# Fitting a helical minibinder to a DUF1311 protein

How does a small protein hold on to a surface where oily side chains lie right beside polar and charged ones? It has to cover the hydrocarbon snugly without cutting the polar groups off from water or from a partner. That is the problem posed by our target, a DUF1311 domain-containing protein from Alphaproteobacteria.

The target sequence: MPARLTLSLAFAALIGCSAAEAASFNCAKASAPDEYAICANPSLSNMDTEMATLFRVRMQIPMLMGAKGAAQDEQRAWLQQRTACGASVACLGAAYQRRIEQLNGTISGAMQDYCEKLGICG

The starting binder, 67 residues long: SAEQIKELKKELERFYKALDRKLKKVKKENKKQPTEKNAERRAELIELMKDVKKPINLIEELEKQLQ

This is the structural model for those sequences.
């Protein structure tokens, strides 16, 4: 016995994976200078998790689904900008901060536009 | 930042609550006058609320990761 003991160990291992897996890439497979710097810096890793989550939110907002291809192109272009920072923590931090602000603005703007169209703002 | 994420979550939650209020009104109208139009309005609001709930859940997961 007991299967409960083995399941507990498996669940503990799965819980521990969140810190090792930045949301936009797997830190165990990091292979570029920016990726190494992000994985080594908890502040940058948190910004990557925030950015990737906001991008998923942006892609799930019903009012924005018609622009999905453009949003994917924007994300790809931003990732190239992040790559160009190399291992510079200052450059990476600024790139994440700007992208996070952009995604927040896009989502908030869409929510405001849609609540106005439906007459349900407020 | 964590403050910006918190404010975005509040905005989505306000929108979700406003949709719920509209759905309650449409449900009453559909019960009084069960037309195809009213049934479609009800179904559309239910689907939209599901689609808004998904982003809210993602942000809640993010908040746990960033605490």
């Amino acid at each position: 016995m007991p299967a409960r003991l083995t399941l507990s160990l498996a669940f503990a291992a799965l819980i521990g994976c969140s810190a090792a897996e930045a949301a936009s890439f797997n830190c165990a497979k990091a292979s570029a200078p920016d990726e190494y710097a992000i994985c080594a810096n908890p502040s940058l890793s948190n910004m990557d998790t925030e950015m990737a989550t906001l991008f998923r939110v942006r892609m799930q907002i019903p009012m924005l689904m018609g622009a999905k291809g453009a949003a994917q192109d924007e994300q790809r272009a931003w990732l190239q900008q992040r790559t160009a920072c190399g291992a510079s923590v200052a450059c990476l931090g600024a790139a994440y901060q700007r992208r996070i602000e952009q995604l927040n603005g896009t989502i908030s703007g869409a929510m405001q536009d849609y609540c106005e169209k439906l007459g349900i703002c407020g | 930042s964590a403050e910006q994420i918190k404010e975005l979550k509040k905005e989505l939650e306000r929108f979700y609550k406003a949709l719920d209020r509209k759905l309650k009104k449409v449900k009453k109208e559909n019960k009084k006058q069960p037309t195809e139009k009213n049934a479609e309005r009800r179904a559309e609001l239910i689907e939209l609320m599901k689609d808004v709930k998904k982003p809210i859940n993602l942000i809640e997961e993010l908040e746990k990761q960033l605490q």

Everything here is computed rather than measured: the structures are models, and the effects on binding are predictions made by evaluating their interfaces.

The binder lays two helices on the site. Helix 1 runs past the target's L54, I107, M111 and I120, while helix 2 crosses its T53 and V57 and reaches the loop carrying P62. Each trial makes one substitution in the best design so far.

## Helix 2 along the target's V57 and P62

We begin with D51→R, replacing a binder aspartate that rests against the target's P62. The substitution is predicted to destabilize the complex severely. No reliable bound arrangement emerges, so we have no contacts to tell us whether length, charge or something else is responsible.

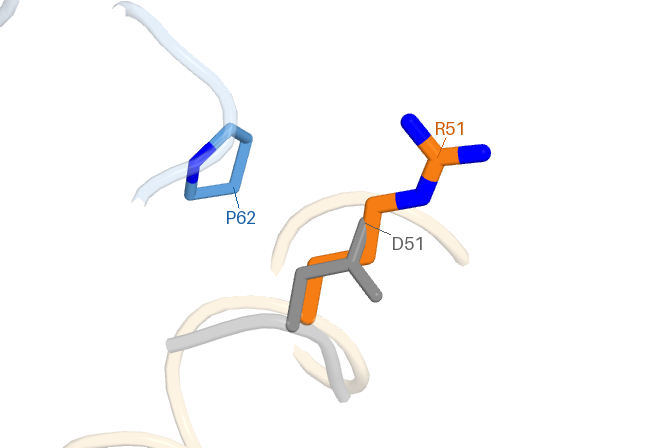
D51→R beside the target's P62, with the old side chain in gray, the new one in orange and target residues in blue. Dashes in these pictures mark polar contacts in a single prediction; some don't hold up in repeat predictions, and the text doesn't count them.

Trial 2 is K54→H, at a binder lysine that only grazes the target's Q60. The prediction is essentially unchanged. Histidine makes the same glancing contact, which suggests that neither side chain contributes much here.

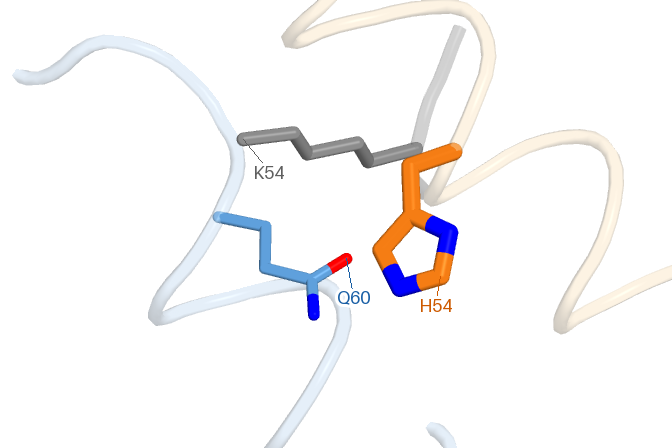
K54→H near the target's Q60.

Next comes I59→Y, where the binder's isoleucine lies against the target's V57. This is a far poorer predicted binder, and the model cannot place it with confidence. A plausible reading is that a long, rigid ring does not fit between helix 2 and the target.

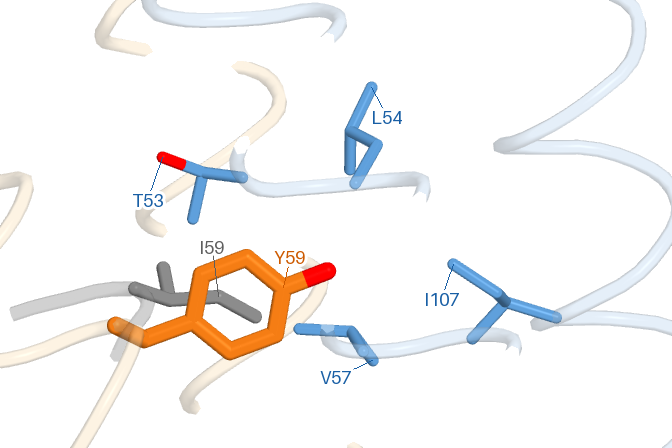
I59→Y with the target's T53, L54, V57 and I107.

## The patch around the target's P62 and Y114

In trial 4 we try L48→F. The binder's leucine touches both P62 and Y114 of the target. The substitution is expected to help, and we carry it forward. Phenylalanine keeps both partners and adds the target's M63. The binder's F15 also picks up M63 while letting go of I120, and its V52 now meets P62. The broad ring probably fills this nonpolar patch more completely, drawing both helices into one cluster.

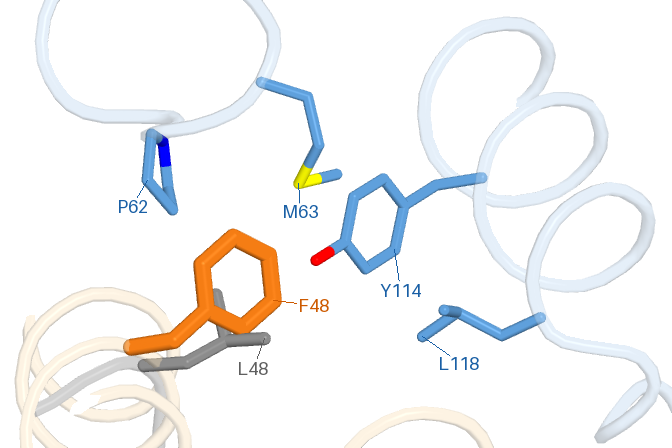
L48→F among the target's P62, M63, Y114 and L118.

One helical turn away, E44→F replaces a binder glutamate with no lasting target contact. It comes out about level, and we keep the glutamate. The new ring merely brushes the target's L118, and a few contacts shift elsewhere. Presumably it is too far out to bury much surface.

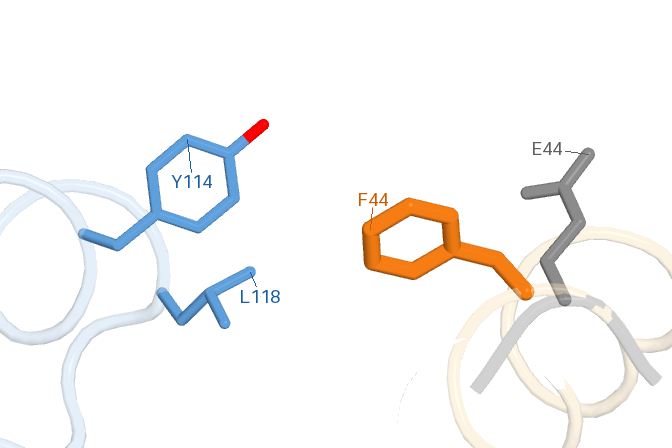
E44→F near the target's Y114 and L118.

## Facing the target's V57 and Q60

Trial 6 returns to the binder isoleucine that sits on the target's V57, with I59→V. This comes out ahead in the prediction, so V59 joins F48 in the best design so far. Valine hardly reaches V57, and the binder's P55 loses its contact with the target's Q60, so added contact is not the explanation. Taken with the tyrosine result, this suggests a tight space where a smaller side chain lets the helix settle.

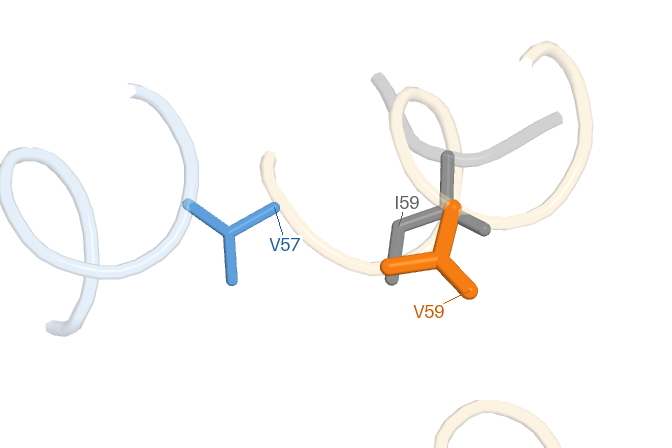
I59→V beside the target's V57.

Now K54→R, again at the binder lysine that skims the target's Q60. It is expected neither to help nor to hurt. Arginine skims Q60 too, and although the binder's P55 regains contact with that glutamine, no advantage follows.

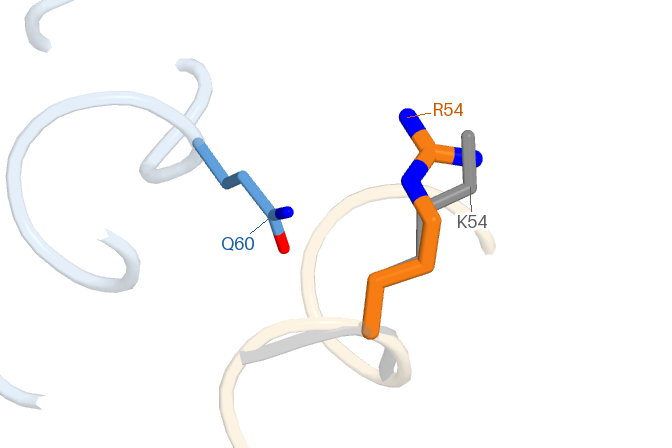
K54→R near the target's Q60.

## Nonpolar contacts on both helices

Trial 8 moves to helix 1 with F15→Y. This binder phenylalanine is surrounded by the target's M63, M111, Y114 and C115. The design falls far behind in the prediction, with no dependable bound structure. The only addition is a hydroxyl group. We can infer that it either lacks room or would be buried without a hydrogen-bond partner.

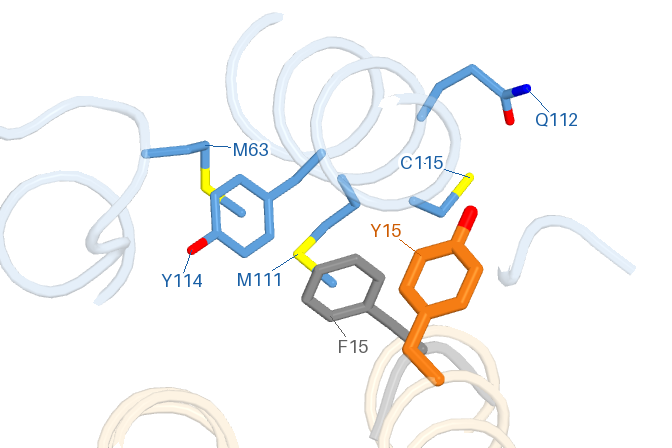
F15→Y among the target's M63, M111, Q112, Y114 and C115.

Back on helix 2, L58→D replaces a leucine that leans on the target's R56 and V57. Predicted binding stays about the same, and the leucine remains. Aspartate forms a salt bridge with R56 and a hydrogen bond to the target's Q60, but gives up the nonpolar packing. The two kinds of interaction seem to be worth roughly the same here, perhaps because a charged group must shed water to pair up.

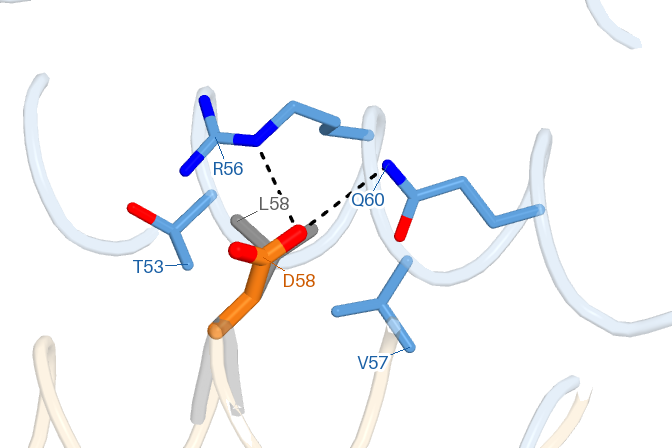
L58→D with the target's T53, R56, V57 and Q60.

Trial 10 is F48→M, at the binder ring that spans the target's P62, M63 and Y114. It is expected to hurt a great deal. Methionine holds P62 and Y114 but misses M63, just as leucine did. Being hydrophobic is apparently not enough, and a slim, flexible chain is a poor stand-in for a flat ring.

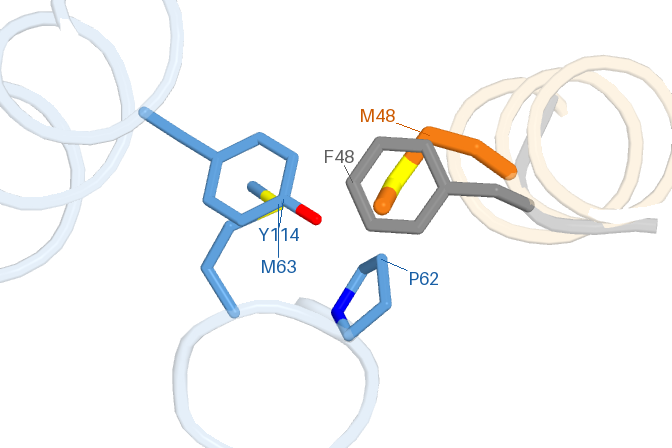
F48→M against the target's P62, M63 and Y114.

With D51→S, we shorten and neutralize the binder aspartate next to the target's P62. The prediction hardly moves. Serine still touches P62, while the binder's P55 trades the target's V57 for Q60. The negative charge therefore looks dispensable.

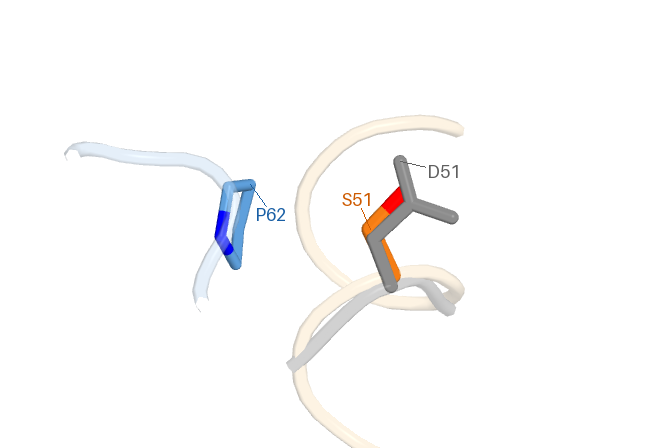
D51→S beside the target's P62.

Trial 12, L8→I, swaps one isomer for another where binder helix 1 meets the target's I107. The complex is predicted to be strongly destabilized. Isoleucine keeps I107 and even adds the target's S108, so the contacts alone do not explain the loss. It branches closer to the backbone than leucine does, which may crowd the interface and generally suits a helix less well.

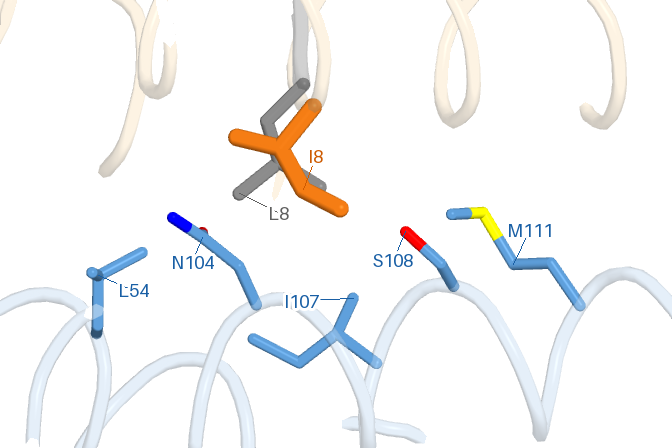
L8→I with the target's L54, N104, I107, S108 and M111.

## The target's Q60 and the adjoining loop

K54→G removes the side chain of the binder lysine at the fringe of the target's Q60. The result is a better predicted binder, and G54 is carried forward with F48 and V59. Glycine still makes only marginal contact with Q60, and the binder's P55 shifts from the target's V57 to Q60. That same shift brought no gain with D51→S, so the cause is unclear. Since histidine and arginine changed little, one possibility is that glycine offers room or backbone freedom beside the proline that larger residues cannot.

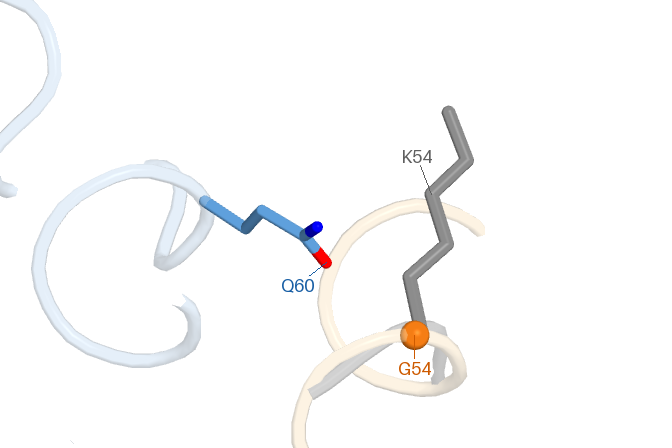
K54→G near the target's Q60.

Trial 14 puts F48→R into the patch where the binder's phenylalanine touches the target's P62, M63 and Y114. It comes out far behind in the prediction. Arginine retains only Y114. The binder's F15 loses M63, its V52 loses P62 and its I5 loses the target's L54, though some contacts appear elsewhere. A charged, flexible side chain seems unable to hold this nonpolar cluster together.

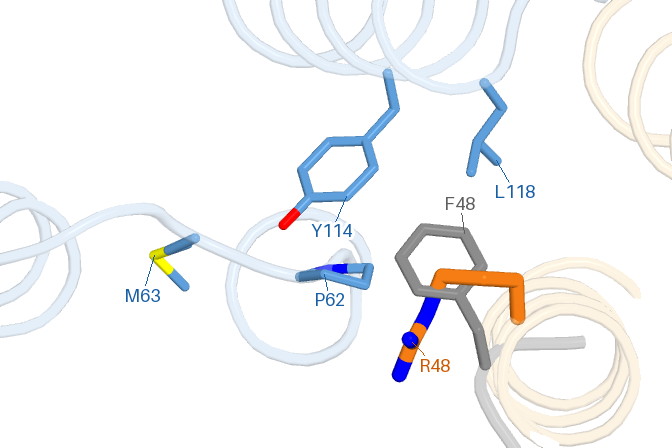
F48→R among the target's P62, M63, Y114 and L118.

## The loops carrying the target's I120 and P62

K22→E reverses the charge of a helix 1 lysine that lies against the target's I120. This is expected to hurt badly. Glutamate still touches I120, and the binder's E11 gains packing against the target's S108, so no lost contact accounts for it. The cause may be electrostatic, since I120 is close to the target's negatively charged C-terminus, or the lysine may help steady the binder's own fold.

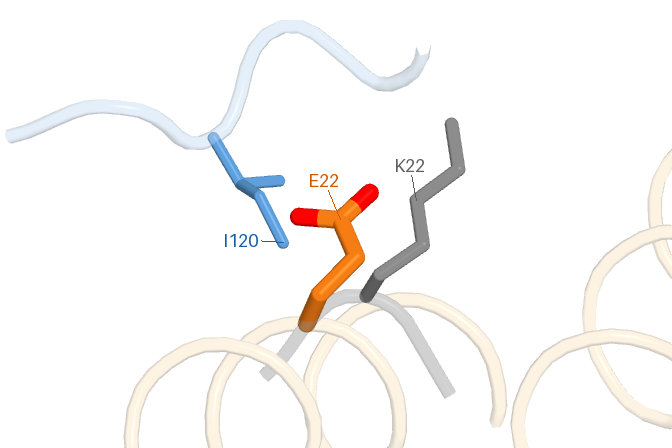
K22→E beside the target's I120.

Trial 16 repeats D51→R at the binder aspartate on the target's P62, now with F48, V59 and G54 in place. This time predicted stability is about unchanged, and we keep the aspartate. Arginine rests on P62, and the binder's P55 regains the target's V57. Perhaps the improved interface can absorb a change that the starting one could not, though we cannot credit any one of the three substitutions. An outcome can depend heavily on the rest of the sequence.

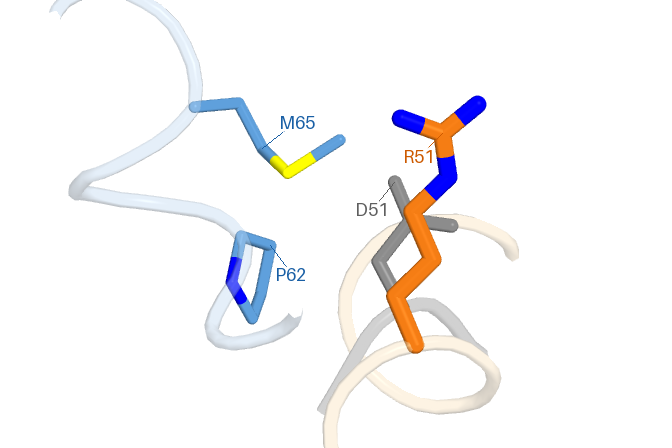
D51→R with the target's P62 and M65.

In A18→V, we enlarge a binder alanine that touches the target's I120. The result is a much poorer predicted binder. Valine stays on I120, and helix 2 gains contacts with the target's V57 and N46. Along helix 1, however, I5 loses the target's L54, E11 loses its hydrogen bond to S108, and F15 loses M63. Losses so widely spread suggest that the extra bulk levers the whole helix out of position.

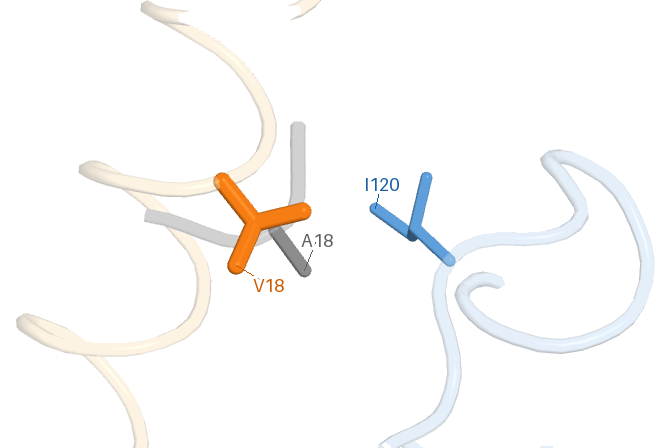
A18→V beside the target's I120.

Trial 18 is P55→M, at a proline within binder helix 2 that contacts the target's Q60 and I61. It is predicted to destabilize the complex. Methionine keeps both partners and adds V57, and several contacts form elsewhere, but the binder's F15 and F48 both lose the target's M63, and I5 loses L54. Proline usually disrupts helices, yet here its compact shape, or a bend it imposes, may keep both rings aligned.

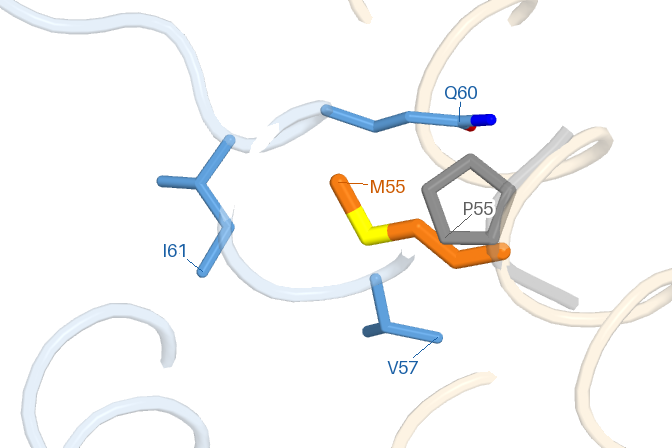
P55→M with the target's V57, Q60 and I61.

## What this target wants

The best design overall is the one from trial 13, combining L48→F, I59→V and K54→G. It is a far better predicted binder than the start, and its interface is modelled with confidence.

Its sequence: SAEQIKELKKELERFYKALDRKLKKVKKENKKQPTEKNAERRAELIEFMKDVKGPINLVEELEKQLQ

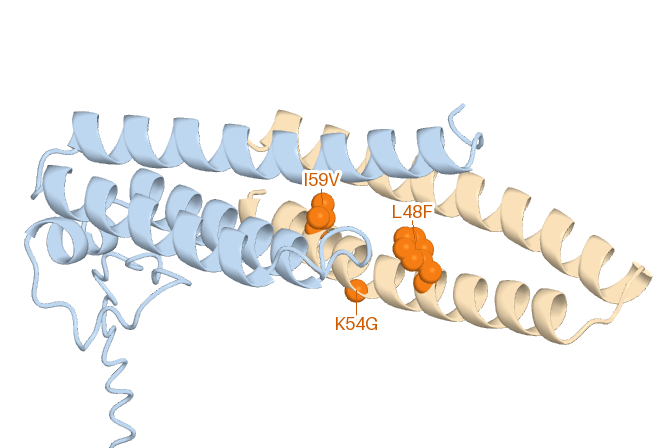
The final complex, with the target in pale blue, the binder in pale orange and the side chains that differ from the start as orange spheres.

Above all, the predictions favor phenylalanines at binder positions 15 and 48, sharing the target's M63 and Y114. F15 also covers M111 and C115, and F48 covers P62. They disfavor tyrosine at 15, and leucine, methionine or arginine at 48.

Around that pair, they favor compact binder residues: alanine at 18 against the target's I120, proline at 55 against Q60 and I61, valine at 59 near V57, and glycine at 54. Extra bulk at 18, 55 or 59 is best avoided. They also prefer leucine to isoleucine at 8, and lysine to glutamate at 22.

Further along the modelled interface, the binder's S1 backbone and E11 hydrogen-bond to the target's E50 and S108, while its I5, L12 and L62 add packing. These positions were never varied, so their importance is untested. Binder positions 44 and 58 accept the very different replacements tried, and 51 accepts serine, though arginine there depends on context. Overall, the predictions favor a closely fitted aromatic center with small neighbors, and they do not reward extra contacts that come at the cost of that fit.